# Shaping a nanobody against PaaD

The target is the phenylacetic acid degradation protein PaaD from the TACK group of archaea, or possibly one domain of it. The site is a face of β-strands and adjoining loops, where a hydrophobic patch lies among charged side chains.

Target sequence: MSGDGELKRLFDKFSQDPYCRLLGIRLLELKRGYSKVALRVTEDMLNFHGVAHGGLILSVADAAFAAASNSHNRVAIALNININYRRPVRAGEELVAEAFEESLGRTTALYRVVVRDSAGNVVAICEGLAYRRDEPVVS

Starting nanobody (VHH): QVQLQESGGGLVQAGGSLRLSCVASGRSVSRDLMVWFRQAPGKERKFVAAIRKRITHYAESVKGRFTISRDNAKNTVHLQMNSLKPEDTAVYYCHSLNFDTLEEYWGKGTQVTVSS

Predicted starting complex, target first:
């Protein structure tokens, strides 16, 4: 009960993330060390080649990383994030990012993120390193 | 360099069970993200279940009925499908992703048909 309640409060807090709300990134699932987010690509999110901007794809991956890294109710902040783009995405397509905890240390944690389209094709592969503070995310 | 071979599909009546296997060859997939997708006729391919290390995730439509597991000694991932429904009818595909090498592979699929 208390563990489920804490995850619910974390879920609700992340769902109010101003940047995620600005872009329309939705948190779909949150577990300790795991997250799933989604975003529908709009015309405003394209680069001058007419495909989803690399920064948009990175933002979706970053949202998954942020949710997963904070899922232990310790404030976690990004130290590093890298991304490898694998295929382009067009307006109207749905992006889904999943973050998987690779390692959890006392002061740092490493996450792996995959971004896929709705058919499961890999769009991007990302890695994020987080610094862990002792403060709780939610009380 | 990795080949994924699915097996265990077939025809089964509603309420029945099937166990799918995905055997990998070429290298160990023990550290890979292993995913089952399925594609019904005329529909887009959809996520079913994923496993990496000991963490599993399921599509809402299969939670409680399907169980993904892995046998690293046999380089194999399984999907136990219980309480099958006609809407589970699809070709089931195995997918692997290695986060260190950035390699990904798809199997050729195995047909599951659930009759009413």
């Amino acid at each position: 009960m208390s563990g489920d309640g804490e995850l619910k409060r974390l879920f609700d807090k992340f769902s109010q993330d101003p940047y995620c709300r600005l872009l329309g990134i939705r948190l779909l699932e949150l577990k300790r060390g795991y997250s799933k987010v989604a975003l529908r690509v709009t015309e405003d999110m394209l680069n001058f080649h007419g495909v989803a901007h690399g920064g948009l794809i990175l933002s979706v991956a970053d949202a998954a990383f942020a949710a997963a890294s904070n899922s232990h109710n310790r404030v976690a902040i990004a130290l590093n994030i890298n991304i490898n783009y694998r295929r382009p995405v067009r307006a109207g397509e749905e992006l889904v990012a999943e973050a998987f905890e690779e390692s959890l240390g006392r002061t740092t944690a490493l996450y792996r993120v995959v971004v896929r389209d709705s058919a499961g094709n890999v769009v991007a592969i990302c890695e994020g390193l987080a610094y862990r503070r002792d403060e709780p995310v939610v009380s | 360099q990795v080949q994924l071979q699915e097996s265990g599909g077939g025809l089964v009546q509603a309420g029945g069970s099937l166990r799918l296997s995905c055997v990998a060859s070429g290298r160990s997939v023990s550290r890979d993200l292993m995913v089952w997708f399925r594609q019904a006729p005329g529909k887009e391919r959809k996520f079913v279940a994923a496993i990496r290390k000991r963490i599993t995730h399921y599509a809402e439509s299969v939670k409680g009925r399907f169980t993904i597991s892995r046998d690293n000694a046999k380089n194999t991932v399984h999907l136990q499908m219980n309480s099958l429904k006609p809407e589970d009818t699809a070709v089931y595909y195995c997918h692997s992703l290695n986060f260190d090498t950035l390699e990904e592979y798809w199997g050729k699929g195995t047909q599951v048909t659930v009759s009413s």

Residues are numbered sequentially along each chain, not by an antibody scheme. Every structure and outcome here comes from computational prediction rather than measurement.

At the start, binder L33, L97 and F99 cover the patch formed by target F100, V114 and I125. Binder R31, R52 and K53 form salt bridges with target E102, while the nanobody's framework meets the target from R116 to N121.

## Across the CDR loops

What does H57→S do to the binder's affinity for the target? It raises the predicted affinity, and this candidate becomes the best design so far.

In CDR2, histidine hydrogen-bonds to target K31 and rests against target Y34. Serine keeps the Y34 contact and bonds to target E98 instead, while binder I55 settles against target Y34 and F100. The smaller side chain may let the loop sit closer.

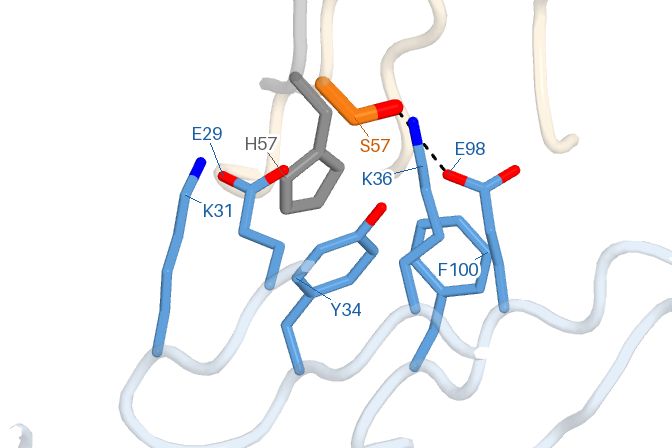
H57→S, with the old side chain in gray, the new one in orange, and target residues including K31, Y34 and E98 in blue. These views use one predicted model apiece and draw its polar contacts as dashes; the text counts only contacts that most of the models share.

Is L33→K affinity-enhancing, affinity-reducing or neutral? It is predicted to be strongly affinity-reducing.

This CDR1 leucine lies against target F100. Lysine touches target F100 and V114 and forms a salt bridge with E98, but binder E44 loses hold of target A119, and binder S57 leaves target Y34. Placing a charge on the hydrophobic patch probably costs more than the salt bridge returns.

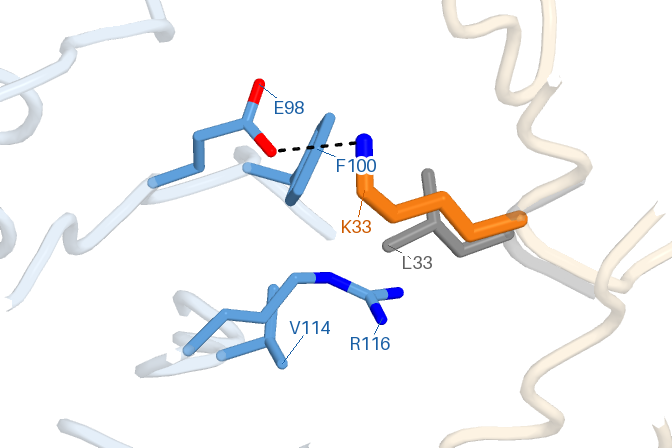
L33→K beside target E98, F100, V114 and R116.

Gain, loss or no change from L102→N? A large loss in predicted binding.

In CDR3, leucine nestles against target N84 and I125, and its backbone hydrogen-bonds to target R86. The asparagine variant cannot be placed reliably on the target, so its contacts are unknown. A polar amide is plausibly a poor replacement for leucine's nonpolar surface.

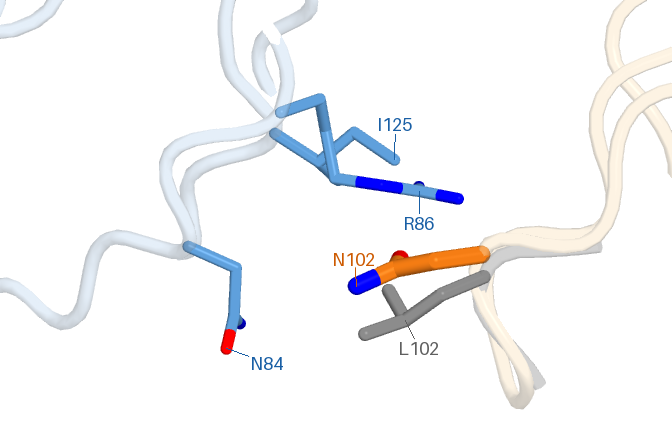
L102→N laid onto the earlier design's pose, near target N84, R86 and I125.

Does S57→K compromise binding? Yes, modelled binding is badly compromised.

Lysine stays against target Y34 and trades serine's bond to target E98 for a salt bridge with target E29. Binder R52 and I55 both come away from target F100, and binder E44 loses its bond to target A119. The long side chain seems to undo the close fit of CDR2.

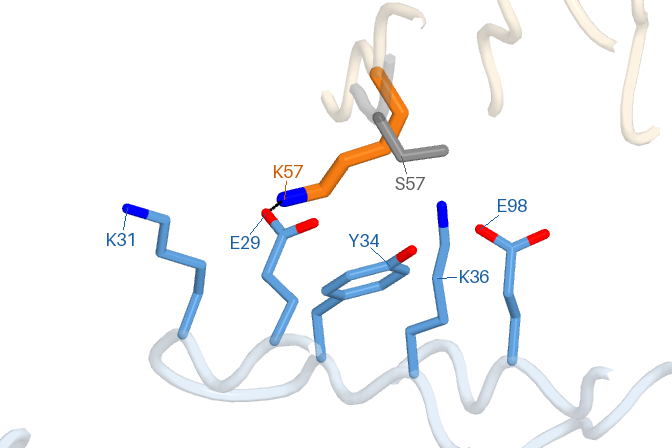
S57→K among target E29, K31, Y34, K36 and E98.

## The hydrophobic patch and its border

How does L33→F affect affinity? It sharply lowers the computed affinity.

Phenylalanine keeps leucine's contact with target F100 and adds V114. However, binder E44 parts from target A119, and the backbone of binder F99 loses its bond to target R112. Together with the lysine result, this suggests that position 33 has little room for anything longer or bulkier than leucine.

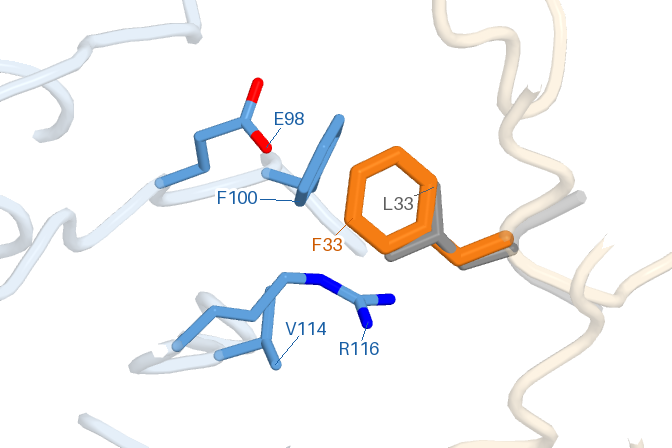
L33→F with target E98, F100, V114 and R116.

Does L97→Y enhance affinity, reduce it or leave it alone? It is expected to reduce it greatly.

This CDR3 leucine spans target V114 and I125, whereas tyrosine keeps only I125. Binder L102 also slips off target N84, and the hydrogen bonds from binder E44 to target A119 and binder F99 to target R112 disappear. The larger ring probably fits poorly and displaces its neighbours.

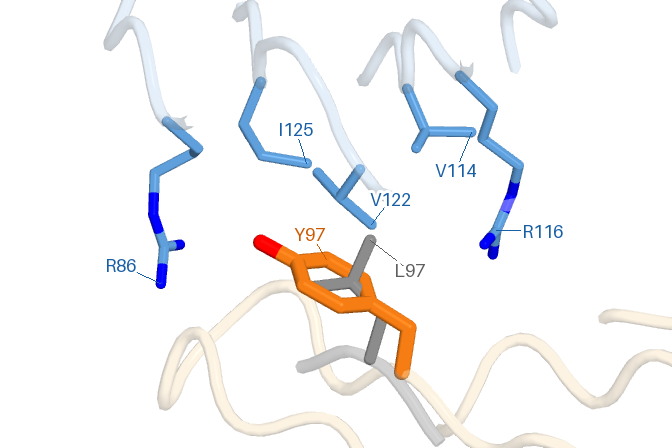
L97→Y near target V114, R116, V122 and I125.

Is D100→L a gain, a loss or neither? A large predicted loss.

The binder's CDR3 aspartate forms a salt bridge with target R112. Leucine finds no lasting partner, and the backbone bond from binder F99 to R112 goes too. Binder R52 no longer sits near the like charge of R112, but any relief appears too small to offset the missing salt bridge.

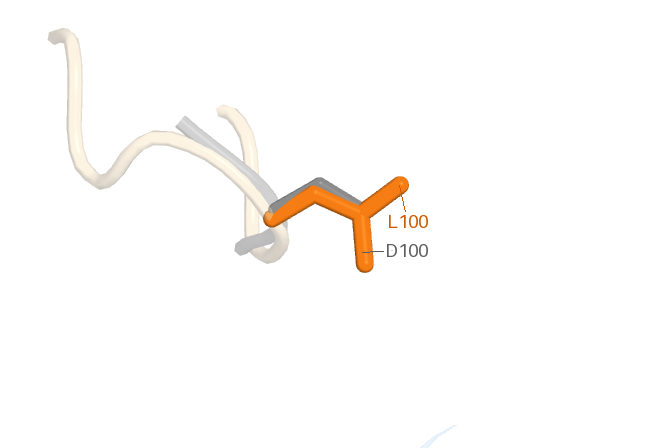
D100→L, with the old binder laid onto the new pose and no target residue close enough to draw.

Does binding suffer with F99→M? Yes, predicted binding suffers severely.

From CDR3, phenylalanine contacts target F100, R112, V113, V114 and I125. Methionine retains most of these but loses I125 and the backbone bond to R112. A flexible chain, though hydrophobic, probably fills this space less well than a flat ring.

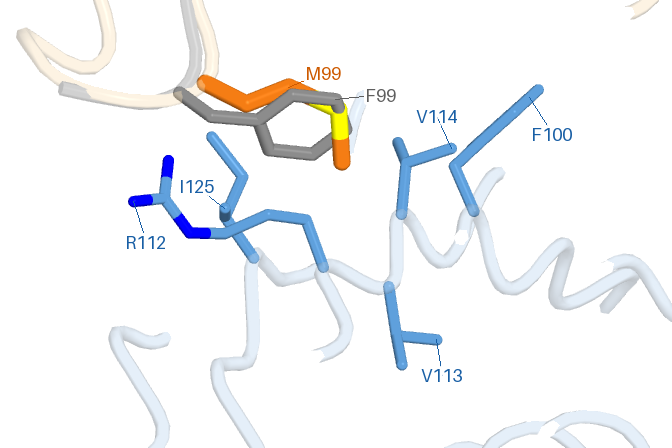
F99→M against target F100, R112, V113, V114 and I125.

What does F99→Y do to affinity? It lowers the modelled affinity by a wide margin.

Tyrosine holds on to target R112, V113 and I125 but gives up F100, V114 and the backbone bond to R112. Binder L33 picks up target V114. The added hydroxyl makes no hydrogen bond to the target and may push the ring out of position.

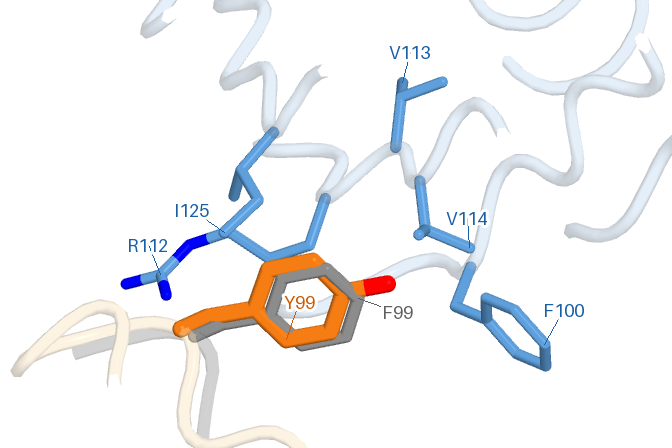
F99→Y against target F100, R112, V113, V114 and I125.

Does F99→W count as enhancing, reducing or neutral? It is affinity-reducing in the prediction, though less so than methionine or tyrosine.

Tryptophan touches the same target residues as phenylalanine, with a hydrogen bond to the backbone of V113 replacing the one to R112. Binder E44 loses its bond to target A119. Keeping the patch covered may limit the damage, while the extra bulk may shift the binder.

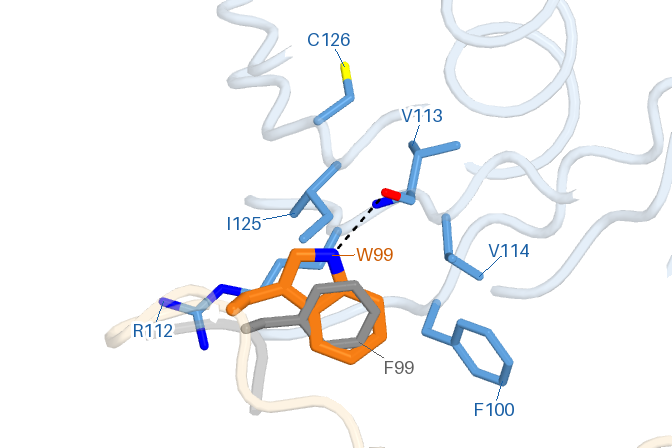
F99→W with target F100, R112, V113, V114, I125 and C126.

## Along CDR2

Gain, loss or no change from S57→T? No meaningful change is predicted, so serine stays.

Threonine still leans on target Y34 and hydrogen-bonds to target E29 and Y34 in place of E98. A small hydroxyl-bearing side chain therefore seems to matter more here than any particular partner.

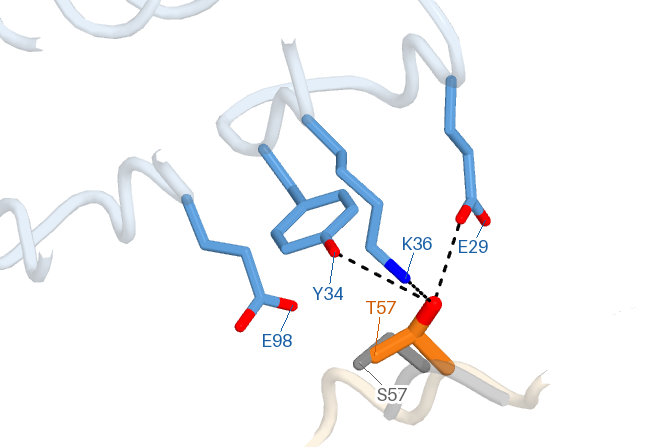
S57→T beside target E29, Y34, K36 and E98.

Does T56→S compromise binding? No, computed binding is intact but about the same, so threonine stays.

Both residues hydrogen-bond to target K31 through their backbone, which likely explains why removing a methyl group matters little.

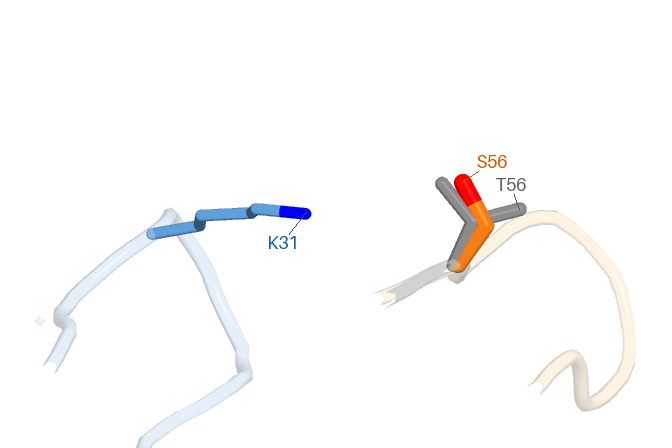
T56→S next to target K31.

What happens to affinity with K53→R? Predicted affinity holds steady, and the substitution is not kept.

Lysine forms a salt bridge with target E102, whereas arginine hydrogen-bonds to that residue's backbone. One polar contact appears to stand in for the other.

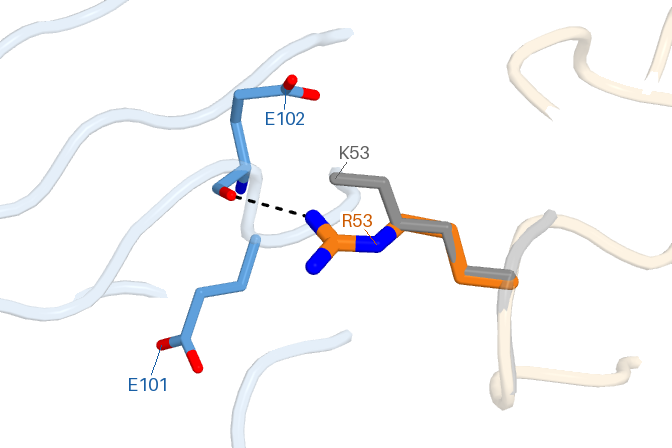
K53→R near target E101 and E102.

Is R52→F affinity-enhancing, affinity-reducing or neutral? It is predicted to be affinity-enhancing, and it joins H57→S in the best design so far.

Arginine lies on target F100 and pairs with target E102, but brings its positive charge close to target R112. Phenylalanine fits against F100, E102 and R112 without that repulsion. Binder L33 gains target V114, and binder I55 gains target E101. Better packing and less charge conflict probably outweigh the lost salt bridge. The backbone bond from binder F99 to target R112 also disappears, so its loss alone is unlikely to explain the earlier setbacks.

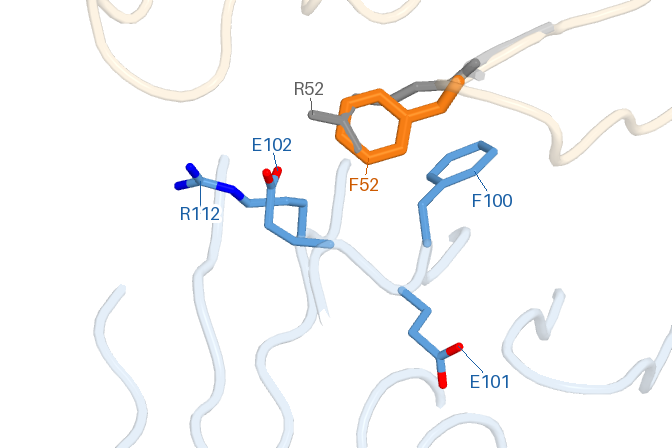
R52→F among target F100, E101, E102 and R112.

Does Y58→K bring a gain, a loss or no change? Essentially no change in predicted binding, so tyrosine stays.

Tyrosine only grazes target E29 and K36, and lysine merely brushes K36. The position seems too peripheral for this substitution to matter.

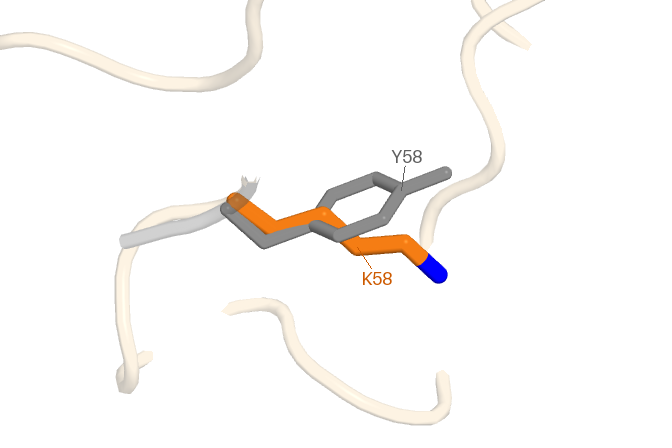
Y58→K, with no target residue close enough to draw.

## The whole interface

The best design overall carries H57→S + R52→F. It is predicted to bind far better than the starting nanobody, and its interface is modelled with confidence.

Final sequence: QVQLQESGGGLVQAGGSLRLSCVASGRSVSRDLMVWFRQAPGKERKFVAAIFKRITSYAESVKGRFTISRDNAKNTVHLQMNSLKPEDTAVYYCHSLNFDTLEEYWGKGTQVTVSS

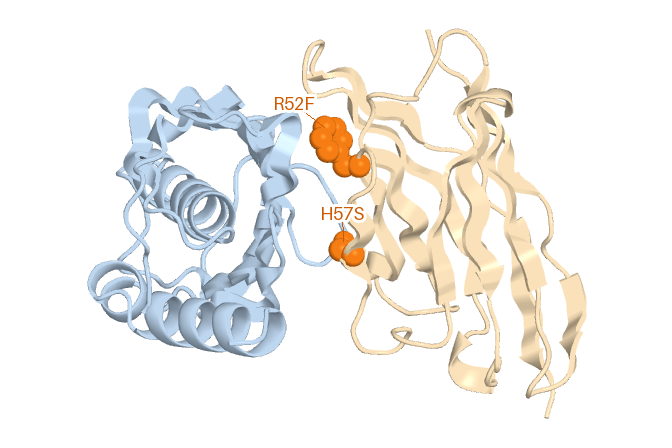
The final complex, with the target in pale blue, the binder in pale orange, and the side chains from H57→S + R52→F as orange spheres.

What does this target want from a binder? The predictions favor closely sized hydrophobic side chains over target F100, V114 and I125: leucine at binder positions 33, 97 and 102, and phenylalanine at 99. Near target R112, they favor an acidic residue at binder position 100 and phenylalanine over arginine at 52. Beside target Y34, binder position 57 does best with serine or threonine.

Binder framework residues F37, E44 and R45 contact the target between R116 and N121, though no candidate tests them directly. Binder positions 53, 56 and 58 tolerate the substitutions tried.

The predictions argue against adding bulk, charge or polarity over the hydrophobic patch, replacing the ring at binder position 99 with a flexible chain, removing the acid at 100, or putting a long side chain at 57. They also suggest that a new salt bridge is a poor trade when it disturbs the surrounding fit.